The target is UPF0102 protein A2Y95_13105, a bacterial protein.

Target sequence: MRRRTGATGEALARRALEREGYRVLSCNYRCRYGEVDLVAEERGIIAFVEVKTRRGGAFGLPALAVTRAKRGRMIRVALHYLATNRLTGVTARFDVVSVIASSEGWKVEILRNAFSVEEGG

Starting antibody, heavy and light chains, each numbered sequentially from its own first residue: VH: EVQLQQSGPELVKPGASVKMSCKASGYNFTDSSMNWVKQSHGKSLEWIGRIIIFANWIFYNQKFKGKATLTVDKSSRTAHMELRSLTSADSALYFCVRPAGMLANDFAYWGQGTTVTVSS VL: DILLTQSPAILSVSPGERVSFSCRASQSVYNDLHWYQQRTNGSPRLVIKYASQSVSGIPSRFSGSGSGTDFTLSINSVESEDIADYYCQQDEMLRSTFGGGTKLEIK

Predicted structure:
């Protein structure tokens, strides 16, 4: 079984999201503007998810921050996904999942609506 | 044929607001964004902002946040821009502009422009 | 914001000469760089898209080159109808910007 850097973190993030009621629609969605780790649906909202895998250190909002440049790329990728799949009239959201390895095992934190379109543009 | 028809010239007093329109035809209005561009007397071009219509996502140039408000009326296929608290610096030619398509970045289609003159 | 710097401010050439317009970006815009022509009293018109792609209805004497931060628009044999202002524009980060423009004059 082959394992990539971050592949364990994405698998853990996916399981945590599914446990919280998300339905994963796509993994590693890419287009010319960049990539988004997961695309998922929660209660009719399409969530574009960034997975952050970290070893120890800070846990919480500062660890979940997405840079302005990355927010812009995620928004472009989201537009590409929605347009390509003809998903008009749906609400979109940008979520972050933090996966932290510690001495106590894995901790997964989901931040819904981590940034808005205004903050990313 | 794609056409963007803008409202006529505006002569307004300092401190007032103005709302201009851009009526679109010849394409599916929700399949693109609508952008606004200011052209000042020195001919410089400044992007003001855009509405991505199908998603109702609005992006502003930081310089124009609080100055400009962008809206659309899907039923009449018309985009609007309101400028408030007008000063002489707002006297300019204002264009509505759309890209070639939903995912395109090139501004392929331009309106004829609306002249705003702020007199005092 | 990504700053686009156009140079020179004015180009003055004779009919039939080759002319080149420069646009430099403050950071990479990849190929997301587009060129516009604006004649007196007219709206801007797209002449080259995505750095080097032709635009329907634009004479073949117009060409574009460059990527990343340095871009060039060229007219290989200038005609009198090419008298205009020329602008570059990028839209890489959902926040579009324009260059300051270059005026083309015919001697």
């Amino acid at each position: 079984m082959r394992r990539r850097t971050g592949a364990t973190g994405e698998a853990l993030a996916r399981r945590a999201l599914e446990r919280e009621g998300y339905r994963v629609l796509s993994c590693n969605y890419r287009c010319r503007y960049g990539e988004v780790d997961l695309v998922a649906e929660e209660r009719g909202i399409i969530a574009f998810v960034e997975v952050k895998t970290r070893r120890g250190g800070a846990f919480g909002l500062p660890a979940l921050a997405v840079t302005r440049a990355k927010r812009g790329r995620m928004i472009r990728v989201a537009l590409h996904y929605l347009a390509t799949n003809r998903l008009t009239g749906v609400t979109a959201r940008f979520d972050v999942v933090s996966v932290i390895a510690s001495s106590e095992g894995w901790k997964v934190e989901i931040l819904r609506n981590a940034f808005s379109v205004e903050e990313g543009g | 044929e794609v056409q963007l028809q803008q409202s006529g010239p505006e002569l307004v007093k300092p401190g007032a607001s103005v709302k201009m329109s851009c009526k679109a035809s010849g394409y599916n209005f929700t399949d693109s964004s609508m952008n606004w561009v200011k052209q000042s007397h020195g001919k410089s071009l400044e992007w003001i902002g855009r509405i991505i219509i199908f998603a109702n996502w609005i992006f502003y140039n930081q310089k124009f946040k609080g100055k400009a408000t962008l809206t659309v009326d899907k039923s009449s296929r018309t985009a609007h821009m309101e400028l408030r608290s007008l000063t002489s610096a707002d006297s300019a030619l204002y264009f509505c502009v759309r890209p070639a398509g939903m995912l395109a970045n090139d501004f392929a289609y331009w309106g004829q422009g609306t002249t705003v003159t702020v007199s005092s | 914001d990504i700053l686009l710097t156009q140079s020179p401010a004015i180009l003055s050439v004779s009919p039939g000469e080759r002319v080149s317009f420069s646009c430099r970006a403050s950071q990479s815009v990849y190929n997301d760089l587009h060129w516009y022509q604006q004649r007196t009293n007219g709206s801007p018109r797209l002449v080259i898209k995505y750095a080097s792609q032709s635009v329907s209805g634009i004479p073949s004497r117009f060409s574009g080159s460059g990527s990343g931060t340095d871009f060039t628009l060229s007219i290989n044999s200038v005609e009198s109808e090419d008298i205009a202002d020329y602008y570059c524009q990028q839209d890489e980060m959902l926040r579009s910007t324009f260059g300051g423009g270059t005026k083309l004059e015919i001697k």

Every structure and every effect described here is computed, resting on how a structure prediction model rates the interface, and no experiment has confirmed any of it.

What happens if the heavy-chain F59 gains a hydroxyl group, through the mutation F59Y? F59 sits in CDR-H2, where its ring packs on the target's I75, V117 and G121. In this first trial the variant comes out behind in the prediction, so the working design stays as it was. Y59 still packs on V117 and G121 but loses I75. Nearby, the heavy-chain L103 trades the target's A83 for Y33 and L79. A likely reason is that the added polar group suits this largely apolar patch less well than a plain ring.

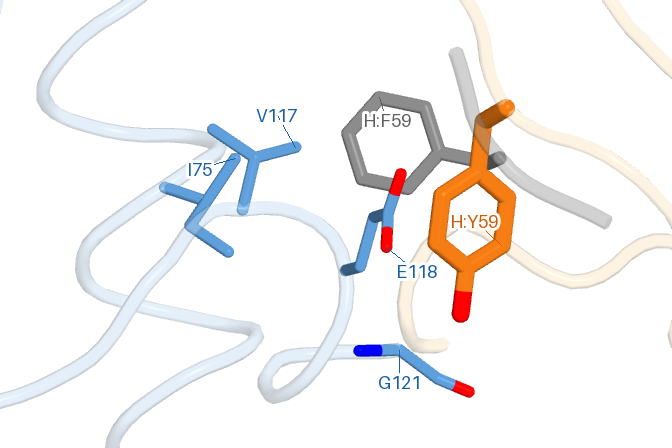
Heavy-chain F59Y, with the old side chain in gray, the new one in orange and the target's I75, V117, E118 and G121 in blue. Throughout, dashed lines are the polar contacts of just the one model drawn; the text follows the consensus of the predictions, so the two can differ.

Does the light-chain L94 need to be a leucine, or will a smaller, more polar residue do, as in L94T? L94 is in CDR-L3 and packs on the target's I75 and R76. The mutation is predicted to be neutral, and the working design is unchanged. T94 keeps its packing on I75 and gives up R76, while the heavy-chain F54 picks up a contact with A83. Threonine still has a methyl group to offer I75, which may be why so little changes.

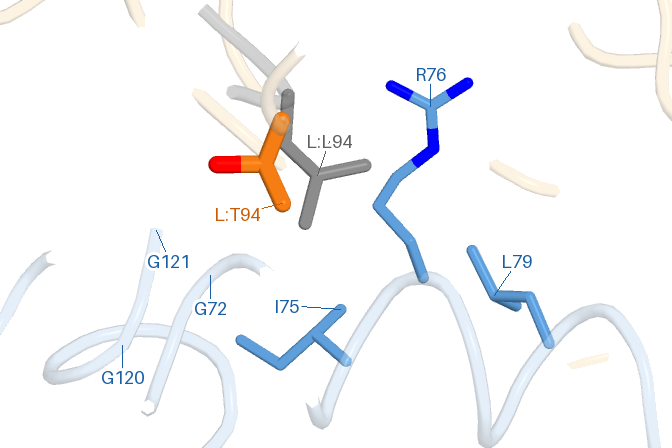
Light-chain L94T, shown with the target's G72, I75, R76, L79, G120 and G121.

What if position 59 of the heavy chain keeps its apolar character but loses its ring, through F59V? The phenylalanine being replaced packs on the target's I75, V117 and G121. Predicted affinity is about the same, and F59 stays in the working design. V59 itself makes only a slight contact with V117. Other contacts appear around it: the heavy-chain F54 and M102 both pack on A83, and the light-chain D1 forms a salt bridge with the target's R68. These may offset what the ring gave, though the contacts can't prove it.

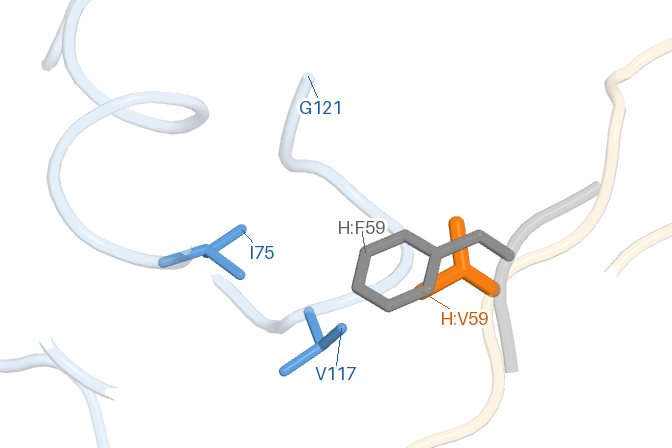
Heavy-chain F59V, shown with the target's I75, V117 and G121.

Can a branched aliphatic side chain stand in for the heavy-chain W57, as W57I proposes? W57, in CDR-H2, packs on five target residues: I75, L79, A92, F94 and V117. The variant is predicted to bind much worse, so the working design keeps its tryptophan. I57 has no steady contact with the target, and the whole pose shifts. The heavy-chain I52 loses L79 and F54 loses T88, while M102 gains A83 and L103 gains L79. Isoleucine is apolar too, so the likely shortfall is in size and aromatic surface rather than in polarity.

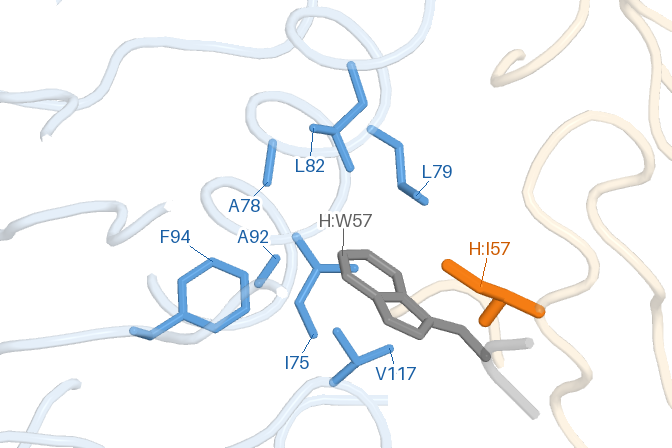
Heavy-chain W57I, shown with the target's I75, A78, L79, L82, A92, F94 and V117.

How much does the heavy-chain I52 contribute? The mutation I52G puts that to the test by removing the side chain altogether. I52 is in CDR-H2 and packs on the target's L79. Without it the design ranks lower, and the working design does not take up the change. G52 has no steady contact with the target, and a new contact between the heavy-chain M102 and A83 does not make up the difference. The simplest inference is that L79 loses an apolar partner.

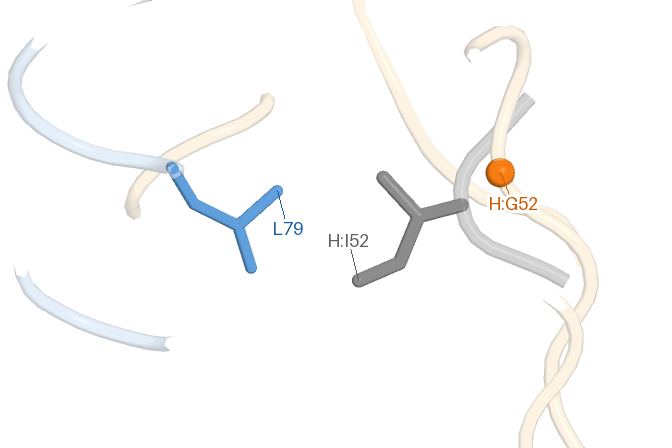
Heavy-chain I52G, shown with the target's L79.

What does the light-chain position 94 do with no side chain at all, in L94G? In the working design, L94 packs on the target's I75 and R76. This time predicted affinity is much lower, and leucine is kept. G94 only grazes R76 and no longer meets I75. The light-chain R95 also moves out of its close approach to the target's R68, a pairing of like charges whose loss should do no harm. Set beside the threonine variant, which holds on to I75, this result suggests that some side chain is needed here to cover that isoleucine.

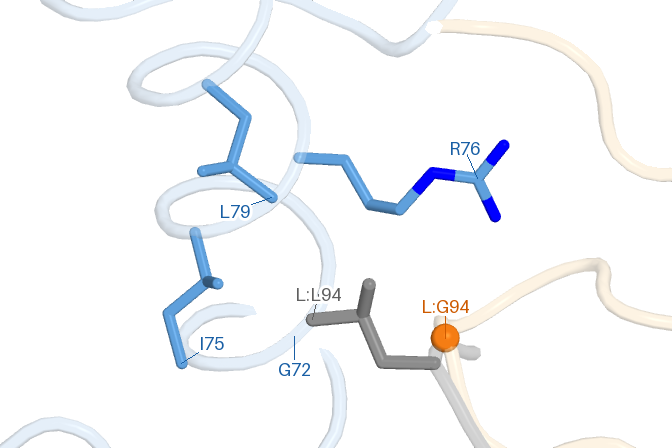
Light-chain L94G, shown with the target's G72, I75, R76 and L79.

Would a polar side chain be tolerated at heavy-chain position 57, as in W57N? The tryptophan there packs on the target's I75, L79, A92, F94 and V117. The mutation is predicted to be strongly deleterious, and W57 remains. The model cannot place this variant on the target with any confidence, so there are no new contacts worth reading. Asparagine is both small and polar, a poor match for such apolar surroundings, which probably explains the result.

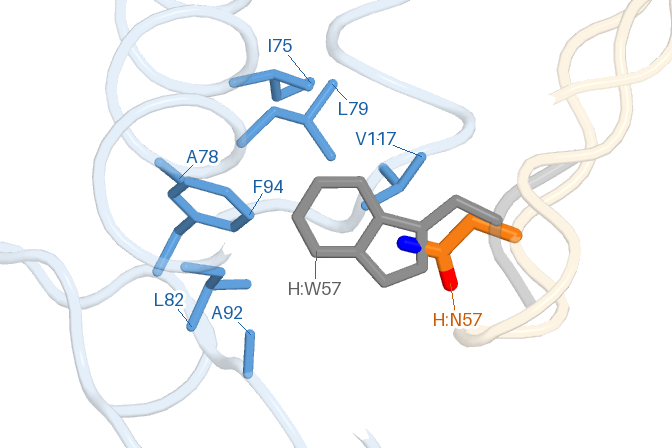
Heavy-chain W57N, laid onto the earlier design's pose, with the target's I75, A78, L79, L82, A92, F94 and V117.

What if a negative charge is placed next door, with the heavy-chain mutation I58E? I58, also in CDR-H2, makes only a faint contact with the target's E118. The prediction hardly moves, and the working design carries on with isoleucine. E58 touches V117 just as faintly, while the backbone of the heavy-chain F54 forms a hydrogen bond with the backbone of the target's G89. A side chain that contributes little contact either way probably has little to lose.

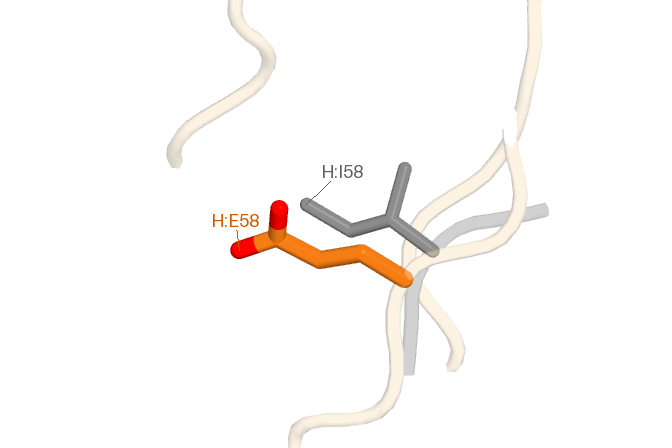
Heavy-chain I58E, where no target residue is close enough to be drawn.

How small can heavy-chain position 59 become? F59A cuts the side chain back to a single methyl group, where phenylalanine packs on the target's I75, V117 and G121. The variant comes out far behind in the prediction, and F59 stays. A59 barely reaches V117. There are gains elsewhere, a backbone hydrogen bond between the heavy-chain F54 and G89 and packing of L103 on L79, but they do not rescue it. Alanine is likely too small to cover this patch, whereas valine, slightly larger, holds level.

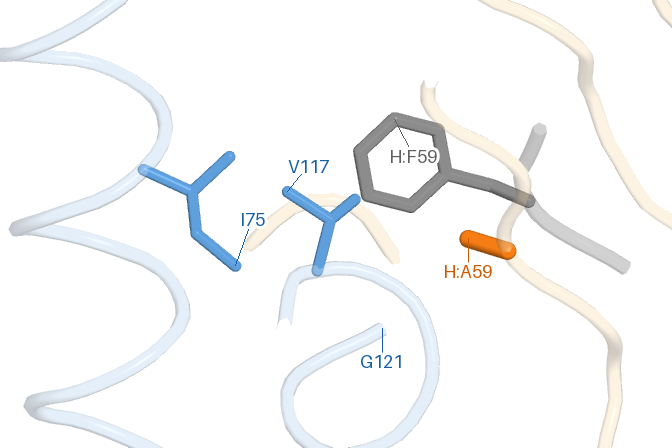
Heavy-chain F59A, shown with the target's I75, V117 and G121.

Does the light-chain R95 earn its place, or could an uncharged aromatic residue replace it, as in R95Y? R95 is in CDR-L3. Its side chain hydrogen-bonds to the backbone of the target's G121 and packs on that glycine, but it also lies close to R68, another positive charge. The variant ranks higher, and the working design now carries R95Y. Y95 itself only brushes R68. The heavy-chain N56 gains a backbone hydrogen bond with G120 and packs on it, and the heavy-chain Y60 packs on E118. Relief from the clash of like charges is a plausible reason.

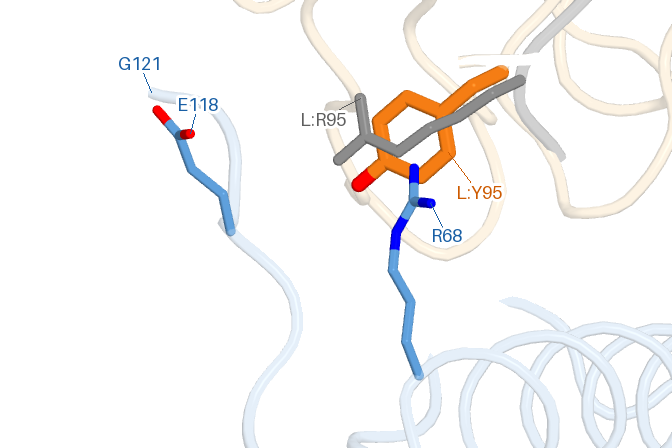
Light-chain R95Y, shown with the target's R68, E118 and G121.

Can the heavy-chain F54 give up its ring for a smaller apolar side chain, through F54V? F54, in CDR-H2, packs on the target's L79, L82 and T88. Predicted affinity falls sharply, and the working design keeps F54. V54 holds on to T88 alone, and the heavy-chain N56 loses its hydrogen bonds and packing with G120. Valine is apolar as well, so the likely problem is that it is too small to cover L79 and L82.

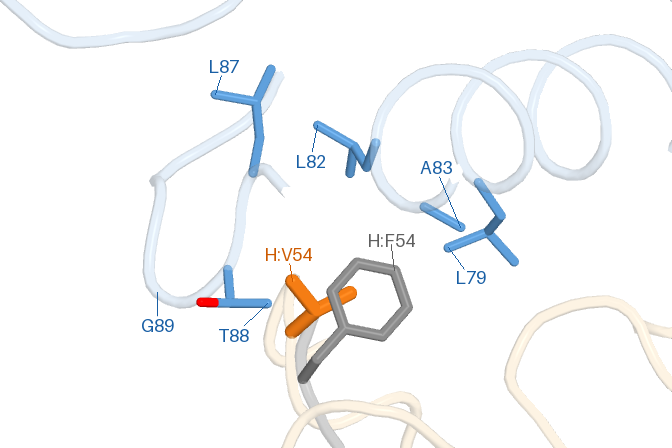
Heavy-chain F54V, shown with the target's L79, L82, A83, L87, T88 and G89.

Does the heavy-chain mutation F59Y behave differently now that the light chain carries Y95? In this setting F59 packs on the target's I75 and V117. The tyrosine variant is again predicted to bind worse, so F59 is retained. Y59 keeps both of those contacts, and the light-chain D1 gains a salt bridge with R68, while the heavy-chain Y60 loses E118. With the packing intact, the hydroxyl's polarity beside apolar neighbors remains a reasonable suspect, though the contacts alone don't settle it.

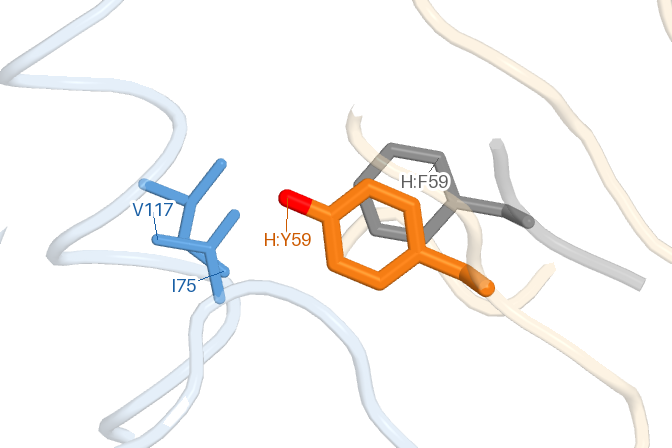
Heavy-chain F59Y in the design carrying light-chain Y95, shown with the target's I75 and V117.

And if heavy-chain position 59 gets a larger ring system instead, with F59W? The phenylalanine being replaced packs on the target's I75 and V117. The variant ranks lower, and the working design stands. W59 packs on I75 but not V117. Around it, the heavy-chain I58 loses E119 and G120, and Y60 loses E118, while the light-chain M93 gains R73. Tryptophan's bulk may be more than this spot accommodates.

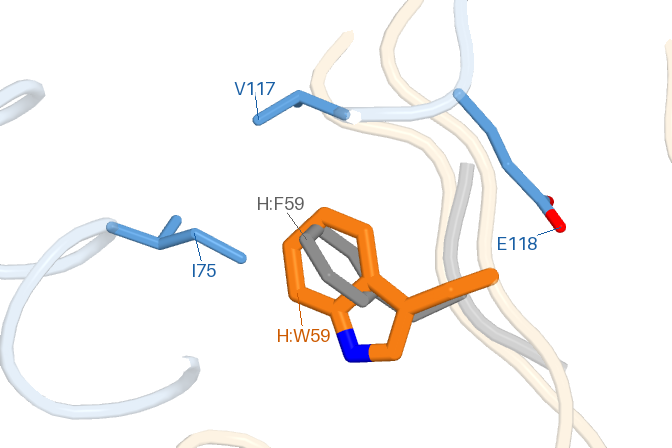
Heavy-chain F59W, shown with the target's I75, V117 and E118.

What does a long, positively charged side chain do at heavy-chain position 102, through M102R? M102 is in CDR-H3 and packs on the target's A83, with the positively charged R86 in the same neighborhood. The mutation is predicted to be beneficial, and M102R joins R95Y in the working design. R102 still packs on A83, and also on R86, despite the like charges. Its side chain hydrogen-bonds to the backbone of L87 and to T88. The pose shifts as well: the heavy-chain F54 gains A83 and a backbone hydrogen bond with G89, the light-chain D32 forms a salt bridge with R32, and the heavy-chain N56 loses G120. The new hydrogen bonds may outweigh the repulsion from R86, but the shift makes it hard to credit them alone.

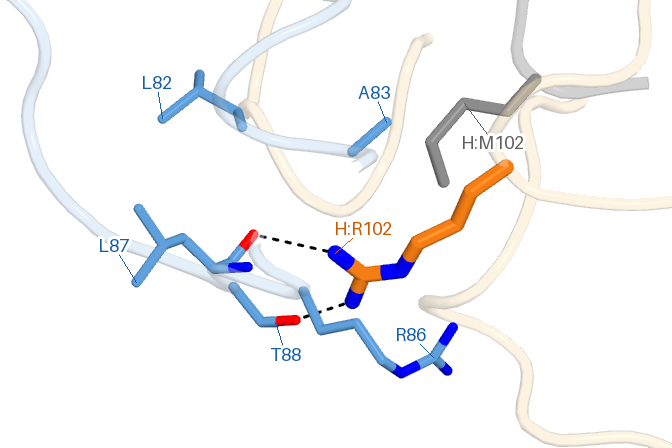
Heavy-chain M102R, shown with the target's L82, A83, R86, L87 and T88.

Must the aromatic residue at heavy-chain position 57 be a tryptophan, or is phenylalanine enough, as in W57F? W57 packs on the target's I75, L79, A92, F94 and V117, as it did at the start. The mutation is predicted to be neutral, and W57 stays. F57 packs on the same five residues. An apolar aromatic ring, even a smaller one, seems to be sufficient here.

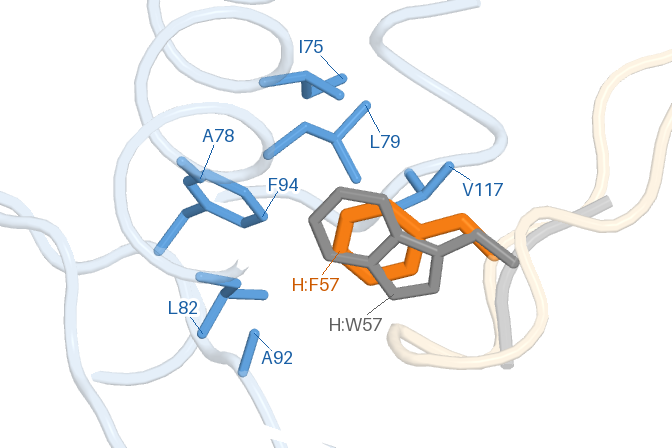
Heavy-chain W57F, shown with the target's I75, A78, L79, L82, A92, F94 and V117.

What if the light-chain E92 loses its charge but stays polar, through E92N? E92, in CDR-L3, forms a salt bridge with the target's R76, and its backbone hydrogen-bonds to the same residue. The variant comes out ahead in the prediction, and E92N enters the working design. N92 barely touches R76, and the heavy-chain R102 no longer packs on R86. On paper the design has lost favorable contacts, so the listed interactions do not explain the gain.

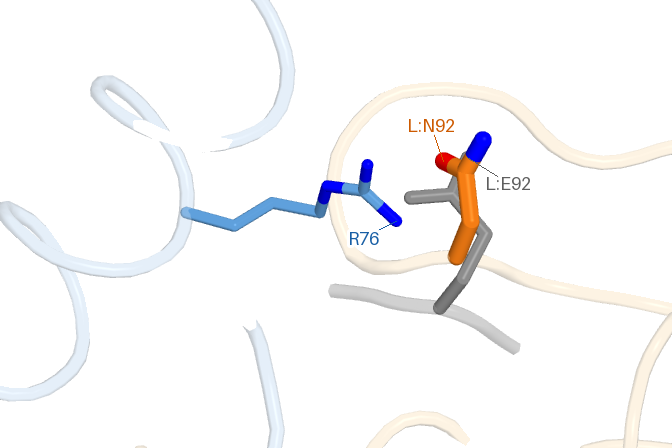
Light-chain E92N, shown with the target's R76.

That was the last trial. The best design overall is the working design as it now stands, with light-chain R95Y + E92N and heavy-chain M102R, and its predicted affinity is much higher than that of the starting antibody.

Final heavy and light chains: VH: EVQLQQSGPELVKPGASVKMSCKASGYNFTDSSMNWVKQSHGKSLEWIGRIIIFANWIFYNQKFKGKATLTVDKSSRTAHMELRSLTSADSALYFCVRPAGRLANDFAYWGQGTTVTVSS VL: DILLTQSPAILSVSPGERVSFSCRASQSVYNDLHWYQQRTNGSPRLVIKYASQSVSGIPSRFSGSGSGTDFTLSINSVESEDIADYYCQQDNMLYSTFGGGTKLEIK

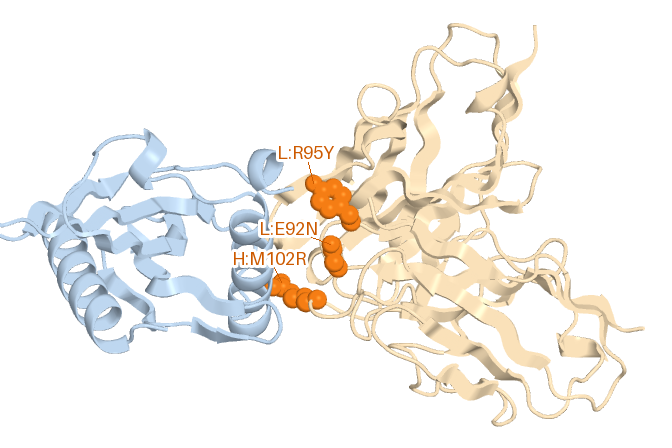
The whole final complex, with the target in pale blue, the binder in pale orange and the side chains that differ from the start as orange spheres.

What, then, does this target want from a binder? The predictions favor an apolar core supplied by CDR-H2, set against the target's I75, L79, L82, A92, F94 and V117. Heavy-chain position 57 carries much of it and calls for an aromatic side chain: tryptophan and phenylalanine rank alike, while isoleucine and asparagine fall far behind. Position 54 favors phenylalanine over valine, and position 52 favors isoleucine over no side chain at all. Position 59 suits a mid-sized apolar residue, since phenylalanine and valine rank alike, whereas alanine is too small and both tyrosine and tryptophan rank lower. Position 58 matters little in the one trial it gets.

On the light chain, position 94 needs a side chain that can cover I75; leucine and threonine both serve, and glycine does not.

The target's rim is rich in arginine, including R32, R68, R76 and R86, but the predictions give no simple rule about charge. Replacing the light-chain R95, close to R68, with tyrosine helps, which fits avoiding like charges. Yet an arginine at heavy-chain position 102 also helps, despite R86, perhaps because it finds hydrogen-bonding partners in L87 and T88. Nor is a salt bridge always worth keeping, since asparagine outranks glutamate at light-chain position 92, for reasons the contacts leave open. The predictions favor protecting the apolar core first, then testing charges at the rim one at a time.